# Designing a nanobody against the Spo0A C-terminal domain

The target is the C-terminal domain of Spo0A, from Bacillota, a protein best known as a master regulator of sporulation. The binder is a nanobody. The site is a chemical patchwork. Helices offer greasy residues (L37, L38, I40, F45, W102) interleaved with acids (E34, E60, E95, D98) and bases (R64, R106, K108, K112), and a proline-rich loop (P84 to T92) runs alongside. A binder must cover the grease without burying a charge that has no partner.

Target: MNTVESLPFSLGIRTNYKGYYYLVDALTLIMEDENRLLSIGTELFPAIALKYQTDVRCIERNIRTVIKVCWESTACQKLQSISPYPLESPPTVGEFLDILFWHLVREKGTKKQKKRASGVKI

Starting nanobody: QVQLVESGGGVVQPGRSLRLSCAASGSLSGLRRMGWYRQAPGKQRELVASILIAGGYTNYADSVKGRFTISRDNSKNTMYLQMNSLKPEDTAVYYCYAWLKIGYDSDYYDGYKYWGQGTQVTVSS

A model of the two together, with the target as the first chain:
């Protein structure tokens, strides 16, 4: 199970929610091309909606559901810790995807930096 | 309502450096991201680097990682791209972009994307 698939679990989001699968697919597409974060309604969600033979509103609604699940659980602490900015209320769909994307990017970069530091014996 | 003015392009030999600048002006409320794209002749425009305004997080295309550095001067609304160890394959028109969040429902709206006119970078021996 890769990092994109495991991150939602750490946020209290389980496979019993349709929003889990939508979120994993969204993050996968954003990691391929971050500009999809700038075109959620016109590119990202339509592509996911096509895959699941549903519409963009369904994709959005199910992702909002899992954001609420995360926010109202103890997993909210994890979400707060990875956010680049303070969250006073549940994040919007766009904010949530943005937070998770940048966390994944940082983990990639930290892993590379840790490998280099270990090689230099710091 | 937003103007982006690039500068700093030119012709350089392989292995040399250039620093691109992008000055942003106008109605900048809602600014969430800035970044650089490039387009070589006959190719699609591709992402080079981006910066998240909140927190200053950066992301780079694999082809430039370790050689290019994006940064921002908060006091001047100016973004920079430091391009080191330039290669002939870096030859392109470089475009600054800015993304501003707009709308009453902020869940996933695309917002406005603004592009500069571009600055040419040519790396040739």
């Amino acid at each position: 199970m890769n990092t994109v698939e495991s991150l939602p679990f750490s946020l209290g989001i389980r496979t019993n929610y349709k929003g889990y699968y939508y979120l994993v697919d969204a993050l996968t597409l954003i990691m391929e091309d971050e500009n999809r974060l700038l075109s959620i309604g016109t590119e990202l969600f339509p592509a996911i909606a096509l895959k699941y033979q549903t519409d963009v509103r369904c994709i959005e609604r199910n992702i909002r559901t899992v954001i609420k699940v995360c926010w109202e659980s103890t997993a909210c602490q994890k979400l707060q810790s990875i956010s680049p900015y303070p969250l006073e209320s549940p994040p919007t769909v766009g904010e949530f995807l943005d937070i998770l994307f940048w966390h994944l990017v940082r983990e990639k970069g930290t892993k590379k930096q840790k490998k280099r530091a270990s090689g230099v014996k710091i | 309502q937003v103007q982006l003015v690039e500068s700093g392009g030119g012709v350089v030999q392989p292995g040399r450096s250039l620093r691109l600048s992008c000055a942003a002006s106008g109605s900048l409320s809602g600014l969430r991201r800035m970044g650089w794209y490039r387009q070589a002749p006959g190719k699609q425009r591709e992402l080079v680097a981006s910066i998240l305004i909140a927190g200053g997080y950066t992301n780079y295309a694999d082809s430039v990682k370790g050689r290019f550095t994006i940064s921002r001067d908060n006091s001047k609304n100016t973004m920079y791209l430091q391009m080191n160890s330039l290669k002939p394959e870096d030859t392109a028109v470089y475009y600054c972009y800015a993304w501003l969040k707009i709308g009453y429902d902020s869940d996933y709206y695309d917002g406005y994307k603004y592009w500069g006119q571009g600055t040419q970078v040519t790396v040739s021996s």

Residues are numbered sequentially along each chain, not by an antibody scheme. Both the structures and the effects described here are computed from models of the interface; none has been measured. Each mutant is compared with the working design, the best so far. The starting nanobody has no settled modelled position on the target, so its contacts cannot be listed.

## R33K

R33 sits in CDR1, and its contacts are unknown. Lysine keeps the positive charge but swaps arginine's broad, flat end for a single amine. Predicted binding is reduced, and the working design stands. K33 has no dependable contacts either, so the reason is tentative: charge alone may not replace arginine here.

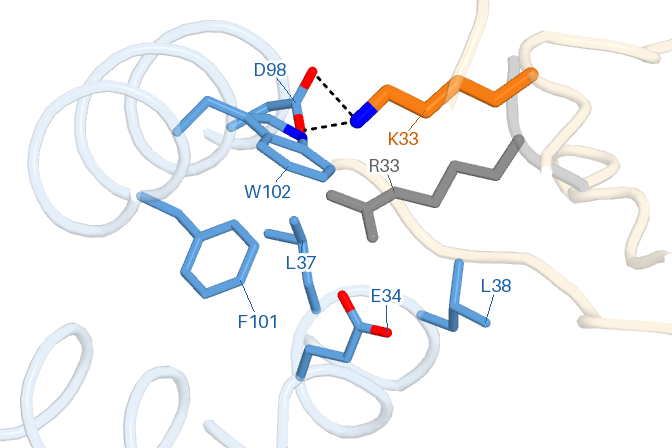
R33K, with the old side chain in gray, the new one in orange and target residues including E34, D98 and W102 in blue. Dashes in these pictures mark polar contacts in a single prediction; the text goes by what most predictions agree on, which may be fewer bonds.

## S50N

S50 is at the start of CDR2, again with no reliable contacts to name. Asparagine is still polar and uncharged, but larger. The mutation is predicted to be deleterious and is not kept. The mutant's pose is also uncertain; the added size may be the difficulty.

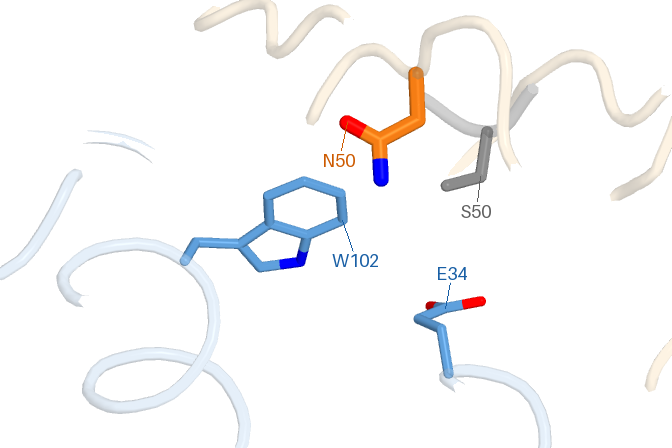
S50N, drawn with the target's E34 and W102.

## R33A and W99Y

This mutant changes CDR1 and CDR3 together. R33A removes a long, charged side chain, while W99Y trades one aromatic for a smaller one with a hydroxyl. What the old residues touch is unresolved. Predicted binding is weaker, so neither mutation is carried forward. No contacts emerge to explain it, and the pair cannot be separated, though losing arginine's charge is a plausible contributor.

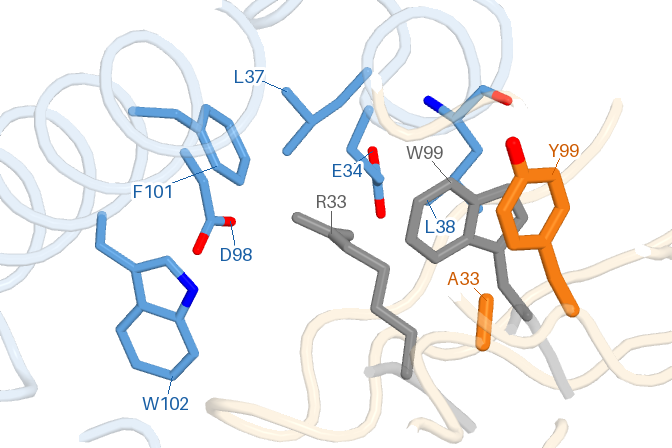
R33A and W99Y, with target residues including E34, L38, D98 and W102.

## A54S and G55N

Both residues sit at the tip of CDR2, with no established contacts. The mutations add a small hydroxyl and an amide. Predicted binding is essentially unchanged, and the working design stays as it was. In the mutant, S54 hydrogen-bonds to the backbone of the target's P84, while N55 only grazes that proline. One exposed hydrogen bond may merely repay the cost of giving up water.

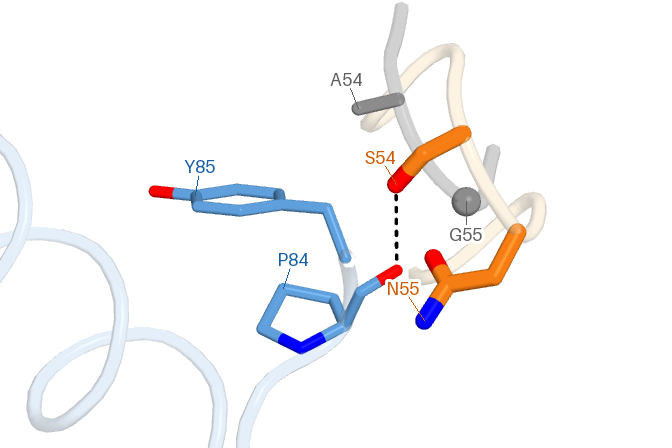
A54S and G55N beside the target's P84 and Y85.

## S50F

Here S50 in CDR2, its contacts still unknown, becomes a large, greasy phenylalanine. The mutant is predicted to bind less well than the working design, which remains in place. F50 has no dependable contacts. Bulk and the loss of the hydroxyl are both possible reasons.

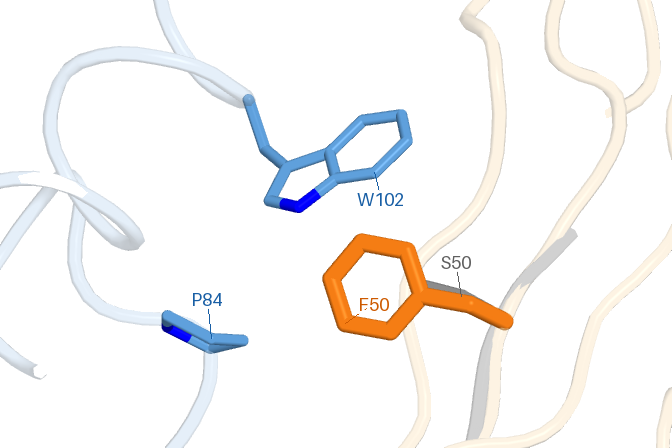
S50F, with the old binder laid onto the new pose and the target's P84 and W102 shown.

## N59Y

N59 lies near the end of CDR2, its partners unresolved. Tyrosine replaces a compact amide with a big aromatic ring. The change is predicted to be deleterious and is dropped. The model gives no firm contacts for Y59, but the ring may simply need more room than asparagine does.

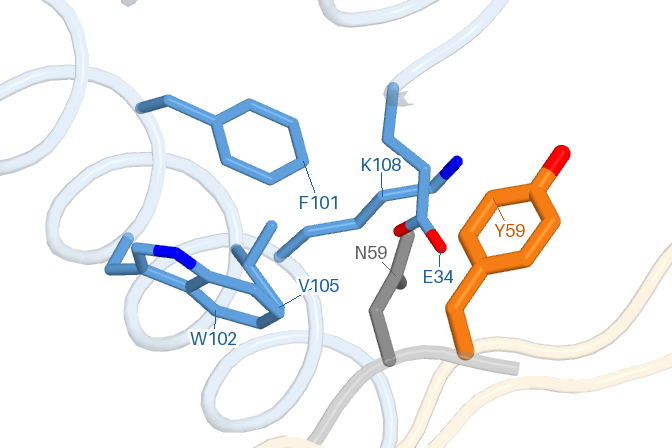
N59Y, with target residues including E34, W102 and K108.

## Y57K

Y57, also in CDR2 and without assigned contacts, gives up its aromatic ring for a flexible, positively charged chain. Predicted binding is reduced, and the tyrosine stays. K57 finds no clear partner in the model. Losing a flat surface that can cover grease is a likely cost.

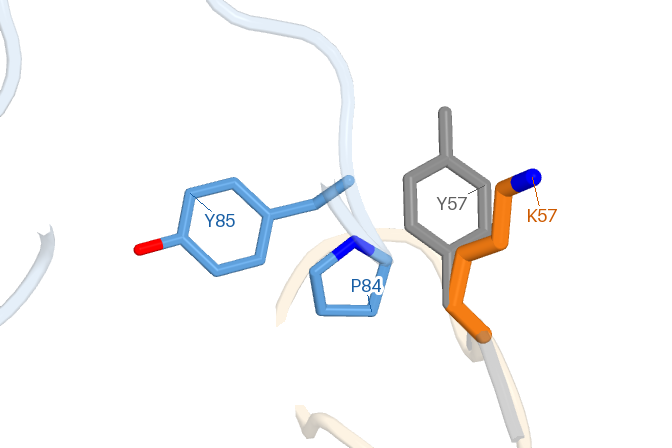
Y57K, with the old binder laid onto the new pose near the target's P84 and Y85.

## L52K and D110N

L52K puts a positive charge in place of a greasy CDR2 side chain; D110N removes a negative charge from CDR3. Neither old residue has contacts that can be trusted. Together they are predicted to weaken binding, and both are discarded. The new contacts are equally unclear. Either change could be responsible: lysine is costly to bury, and D110 might have favored a basic neighbor.

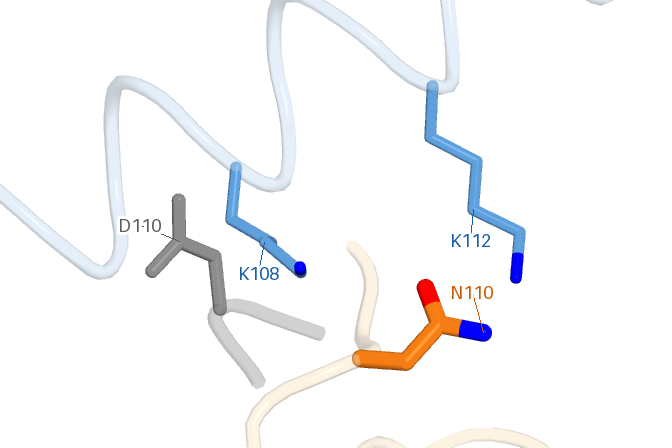
D110N, with the old binder laid onto the new pose near the target's K108 and K112.

## Y109F

Y109 is in CDR3, and what it touches is uncertain. Phenylalanine keeps the ring and drops only the hydroxyl. Predicted binding is improved, and F109 joins the working design. The ring now rests against the target's G41. A plausible reason is that a hydroxyl no longer has to be buried in a mostly greasy setting.

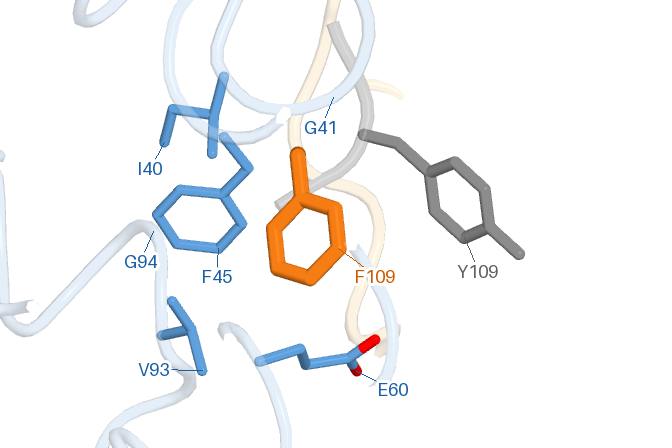
Y109F among target residues including I40, G41, F45 and E60.

## A54I

With F109 in place, A54 in CDR2 can be seen lying against the target's Y85. Isoleucine is greasier and branched. The mutation is predicted to be deleterious, and alanine is retained. The mutant loses a settled pose, so I54 has no contacts to report; its bulk may not fit here.

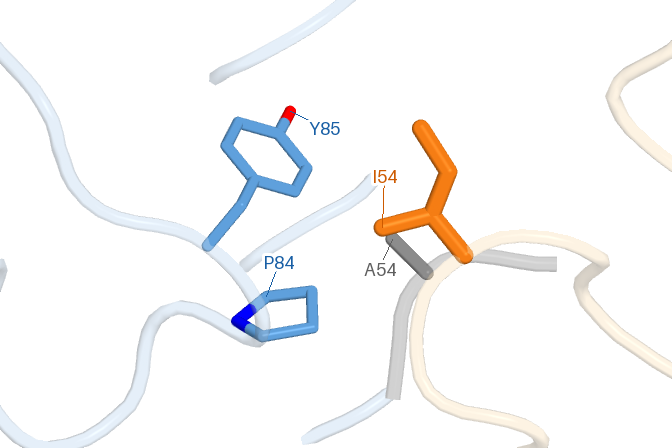
A54I near the target's P84 and Y85.

## Y104R and D107Y

Both residues are in CDR3. Y104 has no lasting contact with the target. D107 is pulled two ways: it forms a salt bridge with the target's R64 but sits close to E60, another acid. The mutant has stronger predicted binding, and both mutations are carried forward.

Y107 now lies against E60, and the binder's F109 gains contact with the target's L37. R104 still has no steady partner. Relief from the repulsion between D107 and E60 may outweigh the lost salt bridge, but the two mutations were never tested apart.

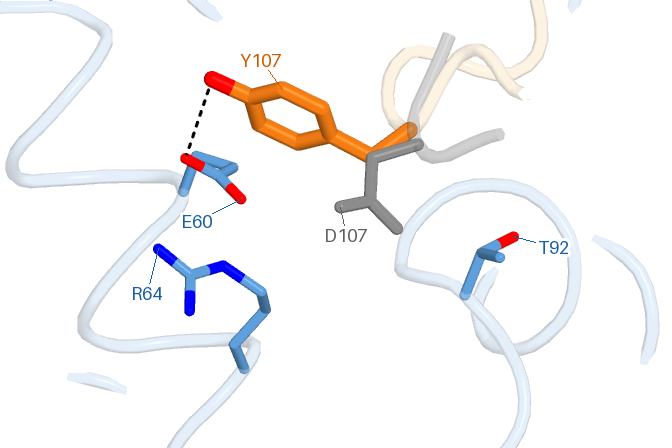
D107Y beside the target's E60, R64 and T92.

## L52R

L52 in CDR2 covers the target's P84 and W102. Arginine is longer and charged, with the acidic D98 within possible reach. Predicted binding is weaker, and leucine stays. R52 keeps both contacts and adds a salt bridge with D98, yet the binder's F109 loses its contact with L37. The new ion pair may not pay for stripping water from arginine.

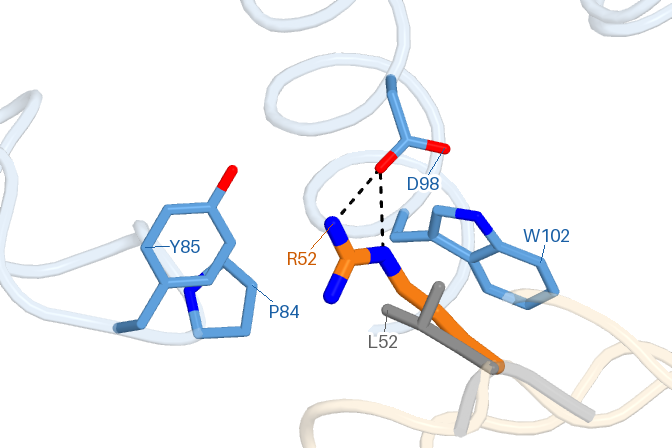
L52R with the target's P84, Y85, D98 and W102.

## R32N

R32 is in CDR1, next to R33, and has no steady contact with the target. Asparagine is shorter and neutral. Predicted binding is much improved, and N32 enters the working design.

N32 touches nothing on the target either, so the benefit appears indirect. Elsewhere, the binder's K101 forms a salt bridge with the target's E95, and R104 hydrogen-bonds to S89 and to the backbone of P90. R33 gives up its salt bridge with E34 and its contact with W102. Less crowding of positive charge in CDR1 may help the binder resettle, but the contacts do not prove it.

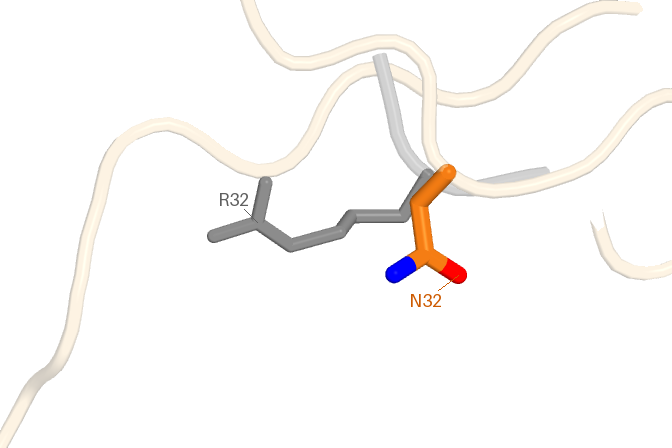
R32N, which has no target residue close enough to be drawn.

## T58A and Y97H

T58 in CDR2 lightly brushes the target's W102 and V105; Y97 in CDR3 has a similarly faint contact with E34. Both replacements are smaller. Predicted binding is unchanged, so the working design is kept. A58 makes the same light contacts, and H97 makes no steady one. The binder's Y37 gains contact with N35, while Y107 loses R64 and Y108 loses E60. Those shifts may roughly cancel.

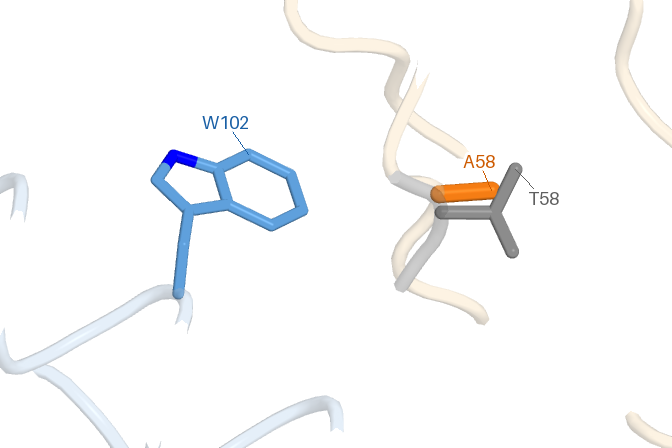
T58A beside the target's W102.

## S50H

In the present working design, S50 hydrogen-bonds to the target's E34. Histidine brings a larger, polar ring. Predicted binding is reduced, and serine stays. H50 lies against E34, F101 and W102, but its hydrogen bond to E34 is gone, as is the one from the binder's N59. Extra surface contact seems a poor exchange for that polar pairing.

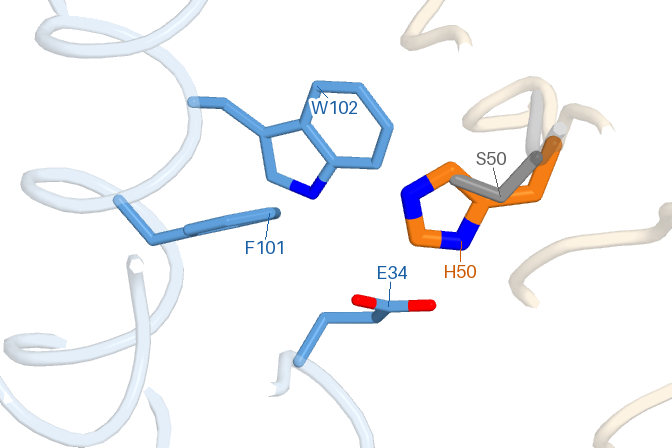
S50H with the target's E34, F101 and W102.

## Y108H

Y108 in CDR3 covers the target's I40, G41, F45 and E60, and also hydrogen-bonds to E60. Histidine has a smaller, more polar ring. The mutation is predicted to be neutral, and the working design does not change. H108 makes only slight contact with G41. Such a large loss of contact at no predicted cost is not explained by the model.

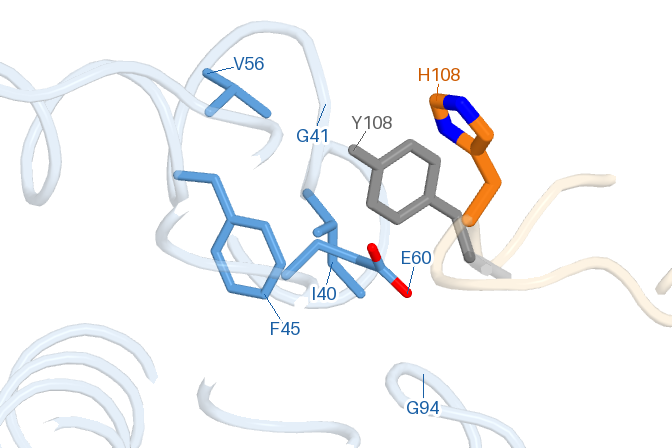
Y108H among target residues including I40, F45, V56 and E60.

## S50H and A54I

This mutant combines two CDR2 changes. S50 hydrogen-bonds to the target's E34, and A54 lightly touches P84 and Y85. The pair is predicted to be deleterious, and neither mutation is kept. H50 again lies against E34, F101 and W102, and I54 settles against Y85. More contact does not rescue the mutant, perhaps because serine's hydrogen bond is still missing.

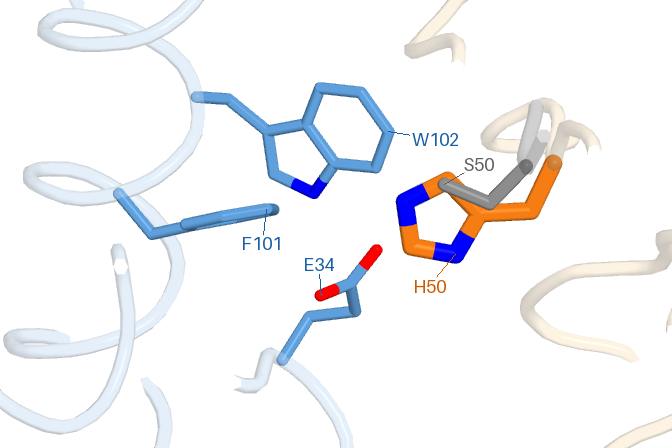
S50H, from the mutant that also carries A54I, with the target's E34, F101 and W102.

## The best design

The overall best carries Y109F, Y104R, D107Y and R32N. Its predicted binding is far stronger than the starting nanobody's, and its modelled interface is now confident.

Best nanobody: QVQLVESGGGVVQPGRSLRLSCAASGSLSGLNRMGWYRQAPGKQRELVASILIAGGYTNYADSVKGRFTISRDNSKNTMYLQMNSLKPEDTAVYYCYAWLKIGRDSYYFDGYKYWGQGTQVTVSS

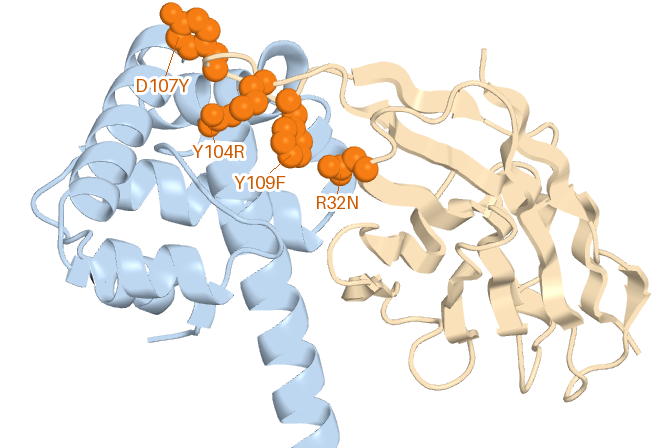
The whole complex, with the target in pale blue, the binder in pale orange and the changed side chains as orange spheres.

## What this target wants from a binder

The predictions favor a small, polar residue at binder position 50, where serine pairs with the target's E34 and asparagine, phenylalanine and histidine all do worse. N59 reaches the same glutamate, and tyrosine is no substitute. Position 52 wants grease against P84 and W102: arginine is unfavorable, and lysine also fared poorly, though alongside D110N. Y57 covers the same two residues and should stay aromatic rather than become lysine. Position 54 should stay small.

Arginine suits position 33, where it forms a salt bridge with D98 in the best model; lysine is worse. In CDR3, phenylalanine at 109 suits the greasy ground around L37 and L38. Y107 and R104 look useful together, with R104 meeting E95 and the proline-rich loop, but their separate shares are unknown. Position 108 tolerates histidine.

Avoid bulk at 50 and 54, positive charge at 52, and an acid at 107 facing E60. Also look beyond direct contacts: asparagine at 32 is strongly favored over arginine without touching the target at all.